Review of an antibody Fv designed against a putative pterin-4-alpha-carbinolamine dehydratase

The surface covered by the binder consisted mainly of beta strands and adjoining loops on a putative pterin-4-alpha-carbinolamine dehydratase from Spongiibacteraceae. It offered a stretch of backbone available for hydrogen bonding, beside a patch of tyrosines and charged side chains.

Target sequence: MSEIAALSDTEVQARLESHNEWALQGSKLYRRLVFEDFVHAFGFMTQIAIVAEKIDHHPEWANVYRTVDIYLTTHEAGGVSERDFELLEKIEHLIGDR

Starting Fv: VH: EVQLLESGGGVVQPGGSLRLSCAASGFTFSKYDMNWVRQAPGRGLEWVSAIGFKGDKTYYADSVKGRFTISRDNSKNTLYLQMNSLRAEDTAVYYCAKFPIPIVKSGGDKATAYWGQGTLVTVSS VL: DIVMTQSPLSLPVTPGEPASISCRSSQSLVSILGANELDWYLQKPGQSPQLLIYLVAFRYSGVPDRFSGSGSGTDFTLKISRVEAEDVGVYYCMQTLQYPFTFGQGTRLEIK

In silico complex, binder last:
């Protein structure tokens, strides 16, 4: 269960070159999303919740009005792991389908 | 091409008034909060005022509160700054600016920031 | 008002060498959302300010990857891994946590 290893900061930065809307922030992948209004923000969070539950990997996030801040990290690895990039890519897919 | 074009600067005596305009093009002006930032000659940047994208909320630096009024006309894509009771310390280049906000859009949601070239206000007797 | 303090105020650099600029805020820039509300701007000689980095670490479109930002709370850093002649100008940090928004006093980067 905890055999997932944390990626080094160098490995994370290299992966983020193809995901430039995300940044490494304090051992977490970070992205801010601002929606048209609250309903769109909350609706999008609901879509993420479905995919997060399917892969059993969940974001750390907060919402105020139309802003959603999303942090991805793997506590058992002590940082960012491949599991975080898996969820990142699901989130990007959901954004692209909009 | 995105453009922010300030106008209305000039030379005015202390106690006088000026109205600055900022004409916006190349983006959906009505979706974004807008700001005025000024820079006295040879000095650093100072934020002056902001207005919400709906025009219903306004904010001011203490140094200008009560003397300056920010407004916008979304039908004309124009931002305004009414400057009254001008003082020598208001002498500066005034910039119209849109700060970055990562609004989600289909096909990507990169934040954008835009600044005009500035308009000079000189308050001198 | 949140006071933003930059150091150094003057930064002469040999081309090809790294540079580092510090920005310290008088109070934490962490918002209720948990993000640090800190941006970096460059004003090249005779030009309007241009965005380099927003929300501490996001490089603005078109900004070379030799620019990077880091930090949290009250201490923030802009790094240039290899300074080029086109990097000359005055660098400003700015907080957008609360009104009035405030800038640091600026760091003048020059080629020596």
């Amino acid at each position: 269960m905890s055999e997932i290893a944390a990626l080094s900061d160098t490995e994370v930065q290299a992966r983020l070159e193809s995901h430039n809307e995300w940044a490494l922030q304090g051992s977490k992948l970070y992205r801010r999303l601002v929606f048209e209004d609250f309903v769109h923000a909350f609706g999008f969070m609901t879509q993420i919740a479905i995919v997060a539950e399917k892969i059993d990997h969940h974001p750390e996030w907060a919402n105020v009005y139309r802003t959603v801040d999303i942090y991805l990290t793997t506590h058992e690895a002590g940082g960012v792991s491949e599991r975080d990039f898996e969820l990142l890519e699901k989130i990007e897919h959901l954004i692209g389908d909009r | 091409e995105v453009q922010l074009l300030e106008s209305g600067g000039g030379v005015v005596q202390p106690g006088g008034s000026l109205r600055l305009s900022c004409a916006a093009s190349g983006f959906t002006f009505s979706k974004y909060d807008m700001n005025w930032v000024r820079q006295a000659p040879g000095r650093g940047l100072e934020w002056v005022s902001a207005i919400g994208f709906k025009g219903d909320k306004t904010y001011y630096a203490d140094s200008v509160k009560g003397r300056f009024t920010i407004s916008r006309d979304n039908s004309k894509n124009t931002l305004y700054l009414q400057m009254n009771s001008l003082r020598a310390e208001d002498t500066a280049v005034y910039y119209c600016a849109k700060f970055p906000i990562p609004i989600v859009k289909s096909g990507g949601d990169k934040a954008t920031a835009y600044w005009g070239q500035g308009t000079l206000v000189t308050v001198s007797s | 008002d949140i006071v933003m303090t930059q150091s150094p105020l003057s930064l002469p650099v040999t081309p090809g060498e790294p540079a580092s600029i510090s920005c310290r805020s008088s109070q934490s820039l962490v918002s209720i959302l948990g993000a640090n509300e800190l941006d970096w701007y460059l004003q090249k000689p005779g030009q309007s300010p241009q965005l380099l980095i927003y929300l501490v670490a996001f490089r603005y479109s078109g900004v070379p990857d030799r620019f990077s930002g880091s930090g949290s709370g009250t201490d923030f850093t802009l790094k240039i891994s290899r300074v080029e002649a086109e990097d000359v100008g005055v660098y400003y940090c700015m907080q957008t946590l609360q009104y009035p928004f405030t800038f640091g006093q600026g760091t003048r980067l020059e080629i020596k």

Numbering runs sequentially along each chain rather than by an antibody scheme. Binder residues are marked VH or VL, and all others belong to the target. Every structure and outcome here was computed rather than measured, and real binding may differ.

In the starting model, VH Ile101, VH Pro102 and VH Ile103 of CDR-H3 gathered around target Val34, while VH Val104 lay against Leu33 and Phe35. The backbones of VH Pro102 and VH Val104 hydrogen-bonded to that of Val34, and VH Phe53 rested on Arg66. The light chain covered the region around Tyr30, Asp69 and Tyr71, with a salt bridge from VL Glu37 to Arg32.

Step 1 made VL p.Ala35Phe, and the predicted effect on binding was strongly unfavorable. The alanine, in CDR-L1, had only grazed target Tyr30, Arg32, Asp69 and Tyr71. The variant could not be placed reliably on the target, so the ring's contacts were unknown. It may have been hard to accommodate in this version of the Fv. The starting design remained the current lead.

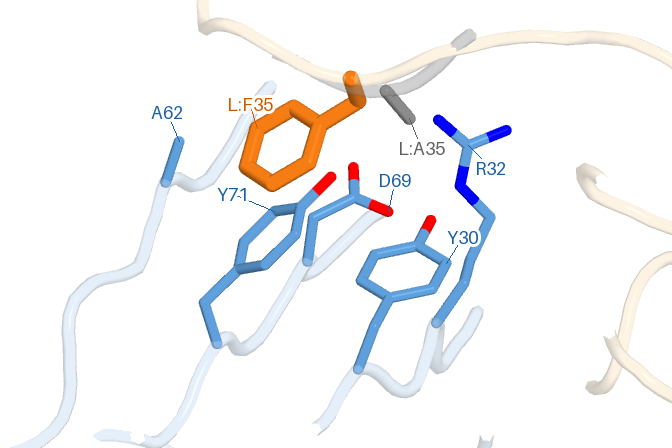
VL p.Ala35Phe, with the old side chain in gray, the new one in orange, and target Tyr30, Arg32, Asp69 and Tyr71 in blue. Throughout, dashed lines are the polar contacts of just the one model drawn; the text follows the consensus of the predictions, so the two can differ.

Step 2 made VL p.Leu33Thr, and according to the prediction the variant bound better than the current lead. The CDR-L1 leucine had touched target Ala62, Asn63, Val64, Thr67 and Asp69. Threonine kept Ala62, Val64 and Asp69, hydrogen-bonded to Asp69, and made a backbone hydrogen bond to Tyr71. New backbone bonds also ran from VL Gly34 to Gln25 and from VL Ala35 to Tyr71. A small hydroxyl-bearing side chain probably suited the nearby carboxylate better than a purely nonpolar one. The mutation was kept.

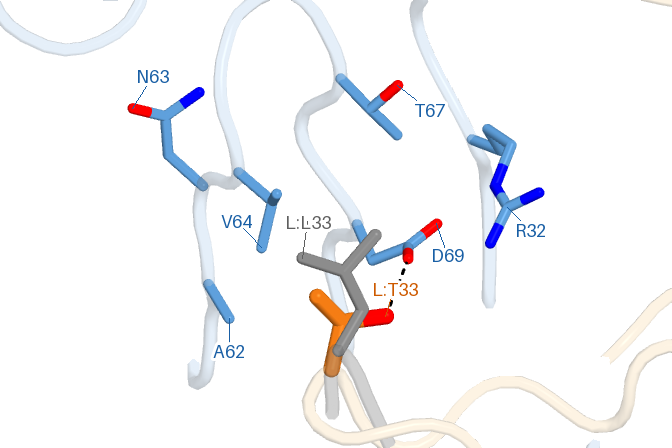
VL p.Leu33Thr beside target Ala62, Asn63, Val64, Thr67 and Asp69.

Step 3 paired VH p.Asp109Thr with VL p.Phe58Ile; modelled affinity increased relative to the current lead. The CDR-H3 aspartate had sat at the fringe of target Glu21, whereas threonine hydrogen-bonded to both Glu21 and Arg31. In CDR-L2, isoleucine retained Tyr30 but gave up the phenylalanine's contacts with Glu21, Trp22 and Ala23. VL Gly34 lost its bond to Gln25, and VL Asp65 came near the similarly charged Glu17. Replacing an acid near Glu21 with a neutral hydrogen-bonding group plausibly helped, but neither mutation was tested alone. Both were carried forward.

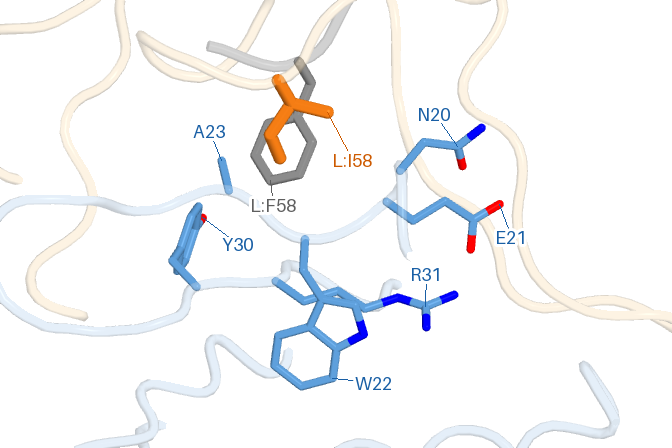
VL p.Phe58Ile beside target Glu21, Trp22, Ala23 and Tyr30.

Step 4 combined VH p.Ile101Leu and VL p.Ala35Phe, with an unfavorable computed effect on binding. Leucine lay against target Val34 as isoleucine had. The phenylalanine reached Tyr30, Arg31, Arg32, Asp69, Ile70 and Tyr71, and hydrogen bonds to Arg66, Glu21 and Tyr30 appeared elsewhere. However, the backbone bonds from VL positions 33 and 35 to Tyr71 disappeared, VL Thr33 left Val64, and VH Thr109 lost its bond to Glu21. These losses may have outweighed the added packing. The pair was dropped.

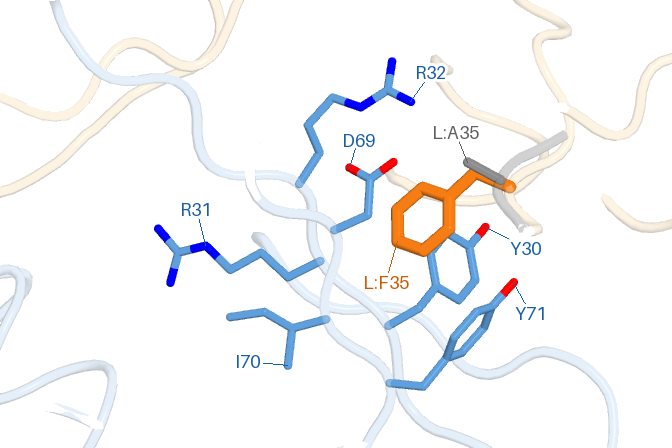
VL p.Ala35Phe among target Tyr30, Arg31, Arg32, Asp69, Ile70 and Tyr71.

Step 5 introduced VH p.Ile103Thr, VH p.Lys110Glu and VL p.Ile58Lys, and the variant was predicted to bind far worse than the current lead. The two isoleucines had rested on target Val34 and Tyr30 respectively, and VH Lys110, in CDR-H3, had formed a salt bridge with Glu21. No dependable complex emerged. Making two nonpolar contacts polar while reversing a charge could have been too much at once, and none of the mutations was kept.

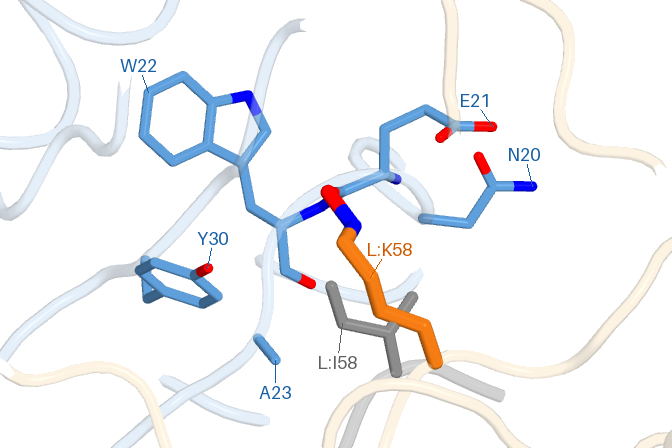
VL p.Ile58Lys beside target Glu21, Trp22, Ala23 and Tyr30.

Step 6 made VL p.Ala35Pro and VL p.Ile58Leu; expected affinity fell far below that of the current lead. Proline touched target Tyr30 and Asp69, but the backbone bonds from VL positions 33 and 35 to Tyr71 were lost. Leucine exchanged Tyr30 for Glu21, Trp22 and Ala23, and VL Leu55 gained a backbone bond to Gln25. Proline lacks an amide hydrogen and restricts the backbone, which may have disturbed CDR-L1, although the leucine could also have contributed. Both were discarded.

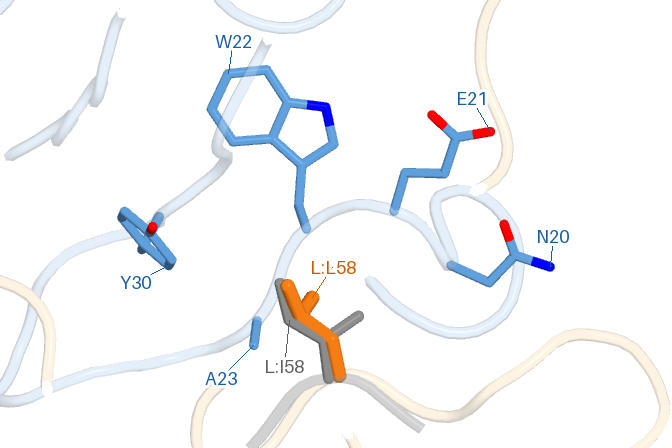
VL p.Ile58Leu near target Glu21, Trp22, Ala23 and Tyr30.

Step 7 brought together VH p.Gly107Ile, VH p.Lys110Leu and VL p.Leu55Phe, whose predicted effect on binding was strongly unfavorable. The CDR-H3 glycine had skimmed target Gly96, the lysine had paired with Glu21, and the CDR-L2 leucine had lain against Tyr30 and Arg32. Added bulk may have crowded the interface, but the variant's placement was too uncertain to show it. The current lead stood.

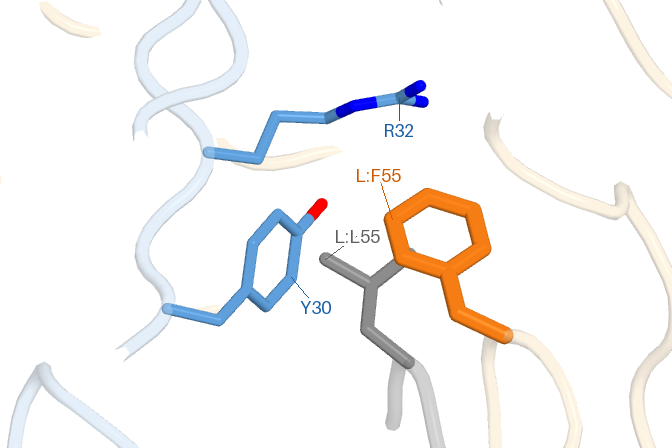
VL p.Leu55Phe beside target Tyr30 and Arg32.

Step 8 introduced VL p.Gly34Pro, VL p.Ala35Tyr and VL p.Leu55Asn, and by the prediction this variant bound far worse than the current lead. Both CDR-L1 positions lost their backbone bonds to target Tyr71. Proline instead met Tyr30, while tyrosine lay on Arg32 and bonded to its backbone. Asparagine made no lasting contact where leucine had covered Tyr30 and Arg32. The Fv shifted, gaining backbone bonds to Arg66, Ile95 and Asp97 but separating VH Pro102 from Arg32 and Val34. Light-chain changes thus appeared able to loosen the heavy chain's hold. None was retained.

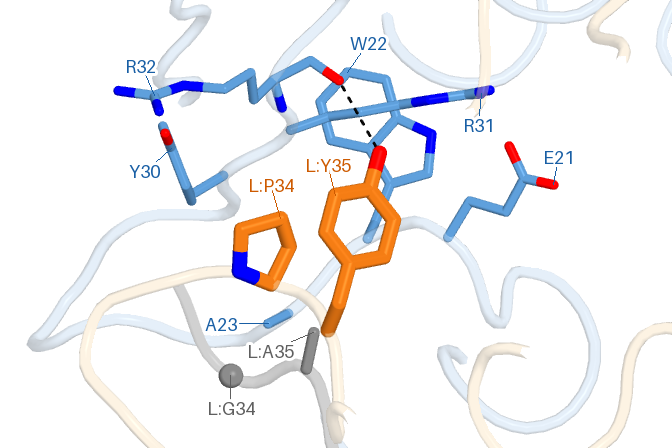
VL p.Ala35Tyr and VL p.Gly34Pro near target Tyr30, Arg31 and Arg32, with the old binder laid onto the new pose.

Step 9 paired VH p.Thr109His with VL p.Leu55His; computed affinity decreased sharply relative to the current lead. The threonine had bonded to target Glu21 and Arg31, and the leucine had contacted Tyr30 and Arg32. Imidazole rings may have fitted one or both sites poorly, though there was no reliable structure to inspect. The pair was set aside.

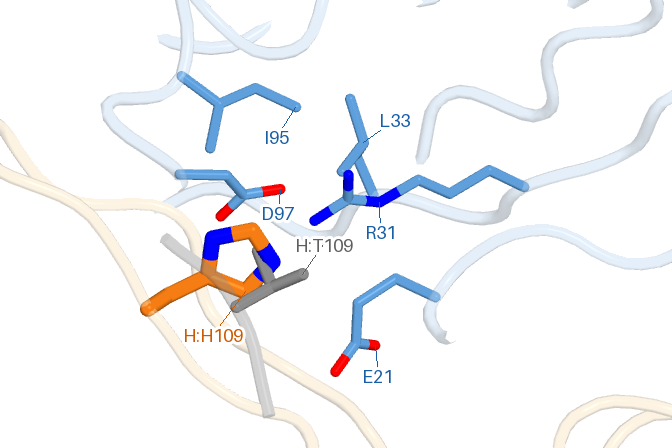
VH p.Thr109His near target Glu21, Arg31, Leu33, Ile95 and Asp97.

Step 10 made VH p.Phe53Pro, VH p.Ile101Pro and VL p.Gly34Ser, and the modelled effect on binding was highly unfavorable. The original residues had engaged target Arg66, Val34 and Tyr71 respectively, and the variant found no convincing position. Adding two prolines and removing a glycine could have altered the shapes of three contacting loops. The current lead was unchanged.

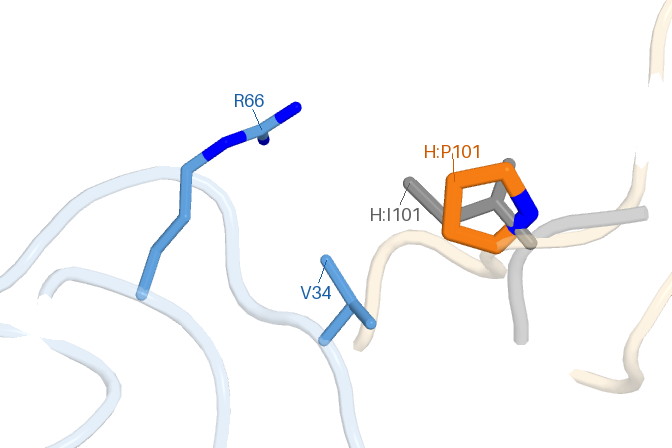
VH p.Ile101Pro with target Val34 and Arg66.

Step 11 combined VH p.Lys31Trp, VH p.Lys110Asp and VL p.Ala35Phe, and the variant was predicted to bind better than the current lead. In CDR-H1, where lysine had made no lasting contact, tryptophan lay against target Glu36 and bonded through its backbone to Arg66. In CDR-H2, VH Phe53 gained contact with Tyr65, and VH Lys54 hydrogen-bonded to it. VL Phe35 spread over Tyr30, Arg31, Arg32, Asp69 and Tyr71, and VL Leu55 traded packing against Tyr30 for a backbone bond to it.

In exchange, VH Asp110 gave up the Glu21 salt bridge, VL positions 33 and 35 lost their bonds to Tyr71, and VL Thr33 left Val64. Because the same phenylalanine had featured in two setbacks, its value probably depended on the surrounding sequence, and the gain could not be assigned to any one mutation. All three were carried forward.

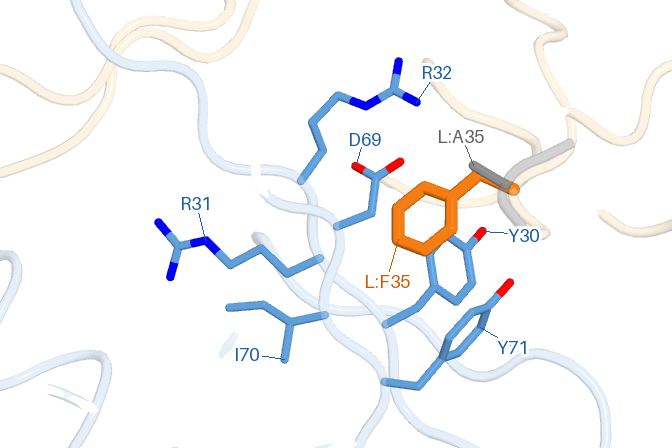
VL p.Ala35Phe beside target Tyr30, Arg31, Arg32, Asp69 and Tyr71.

Step 12 introduced VH p.Gly107Gln, VL p.Asn36Lys and VL p.Leu55Trp; predicted affinity dropped steeply relative to the current lead. The glycine had brushed target Ile95, Gly96 and Arg98, and the CDR-L1 asparagine had just reached Gln25. The leucine had engaged Tyr30 and Arg32. Every replacement was larger, suggesting crowding, but no trustworthy complex was obtained. All were dropped.

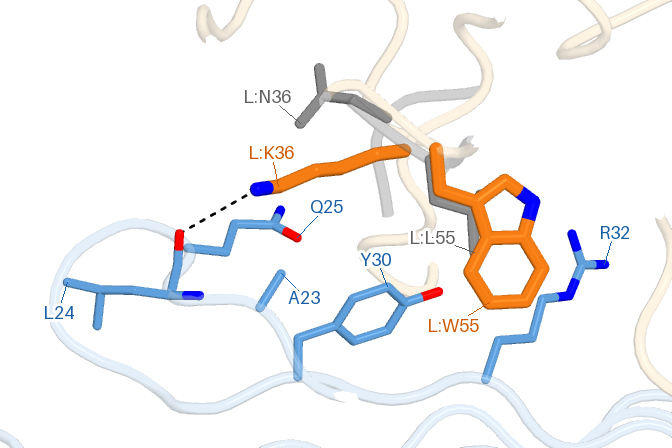
VL p.Leu55Trp and VL p.Asn36Lys near target Gln25, Tyr30 and Arg32.

Step 13 made VH p.Phe53Met, VL p.Glu37Trp and VL p.Ala57Val, with a strongly unfavorable expected effect on binding. The phenylalanine had rested on target Tyr65 and Arg66, the glutamate had paired with Arg32, and the CDR-L2 alanine had made a backbone bond to Tyr30. Exchanging a salt bridge for a bulky ring was one possible cause, but the new contacts could not be established. The current lead stayed.

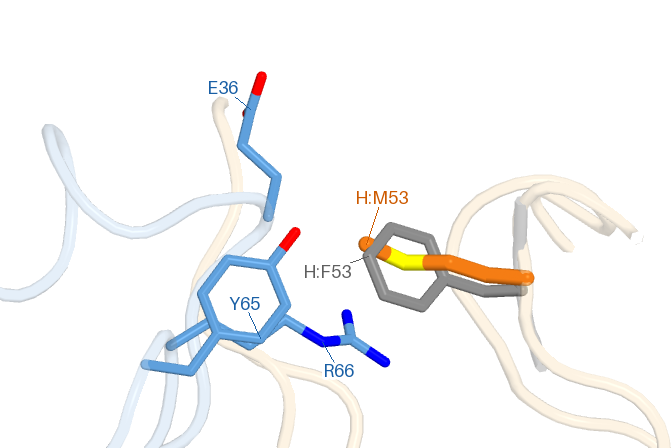
VH p.Phe53Met near target Glu36, Tyr65 and Arg66, with the variant laid onto the earlier design's pose.

Step 14 combined VH p.Asp33Tyr, VH p.Ser106Leu and VL p.Leu55Gly, and according to the prediction the variant bound far worse than the current lead. The CDR-H1 aspartate and CDR-H3 serine had made only glancing contact with target Arg66 and Arg98 respectively. Glycine removed the side chain that had lain against Arg32, which may have mattered, although the variant's position remained unresolved. None was adopted.

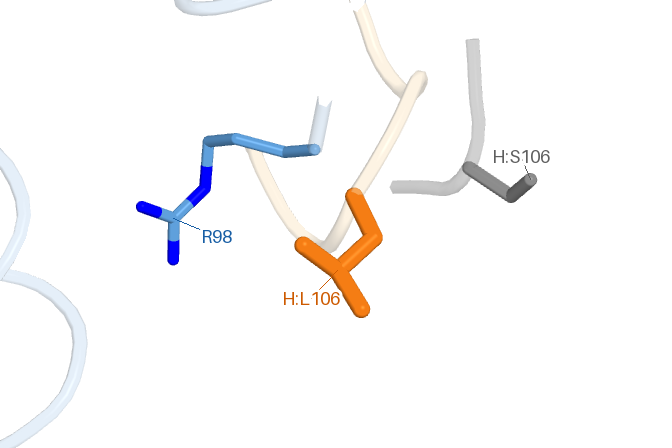
VH p.Ser106Leu beside target Arg98.

Step 15 paired VH p.Thr109Asp with VL p.Ala57Phe; modelled affinity decreased greatly relative to the current lead. An acid returned where threonine had bonded to target Glu21 and Arg31, and a large ring was added where the alanine backbone had bonded to Tyr30. Repulsion and crowding were both plausible, but no credible complex was available to distinguish them. Neither mutation was kept.

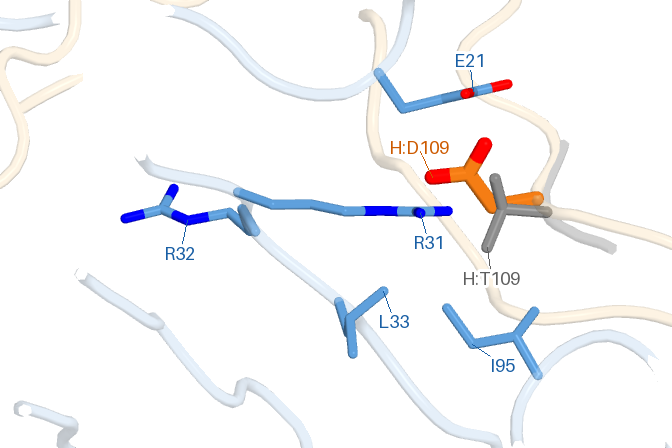
VH p.Thr109Asp near target Glu21, Arg31, Arg32, Leu33 and Ile95.

The best design overall came from step 11. It carried VH p.Lys31Trp, VH p.Asp109Thr, VH p.Lys110Asp, VL p.Leu33Thr, VL p.Ala35Phe and VL p.Phe58Ile. Its interface was modelled with confidence, and it was predicted to bind far better than the starting Fv.

Final Fv: VH: EVQLLESGGGVVQPGGSLRLSCAASGFTFSWYDMNWVRQAPGRGLEWVSAIGFKGDKTYYADSVKGRFTISRDNSKNTLYLQMNSLRAEDTAVYYCAKFPIPIVKSGGTDATAYWGQGTLVTVSS VL: DIVMTQSPLSLPVTPGEPASISCRSSQSLVSITGFNELDWYLQKPGQSPQLLIYLVAIRYSGVPDRFSGSGSGTDFTLKISRVEAEDVGVYYCMQTLQYPFTFGQGTRLEIK

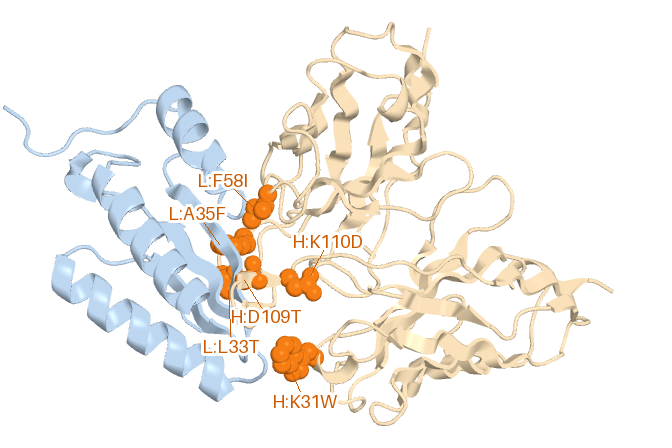
The whole final complex, with the target in pale blue, the binder in pale orange, and side chains that differ from the start as orange spheres.

The predictions favored a nonpolar stretch at VH 101 to 104, gathered around target Val34 and paired with its backbone. They favored threonine at VL 33 beside Asp69, the only gain traced to a single mutation. The best design also had a small neutral hydrogen-bonding residue at VH 109 for Glu21 and Arg31, an acid at VL 37 for Arg32, and aromatics at VH 31 and VH 53 for the loops bearing Glu36, Tyr65 and Arg66. Aliphatic residues at VL 55, VL 57 and VL 58 surrounded Tyr30, and VL Gly34 bonded to Tyr71. Phenylalanine at VL 35 was favored in only one combination, which also did without the salt bridge from VH 110.

The predictions disfavored variants that added prolines to contacting loops, made nonpolar contacts polar, or returned an acid to VH 109. Every variant replacing VL Leu55, whether with a larger, smaller or more polar residue, also fared far worse. All of these changes came with other mutations, so they marked risks to avoid rather than proven individual causes.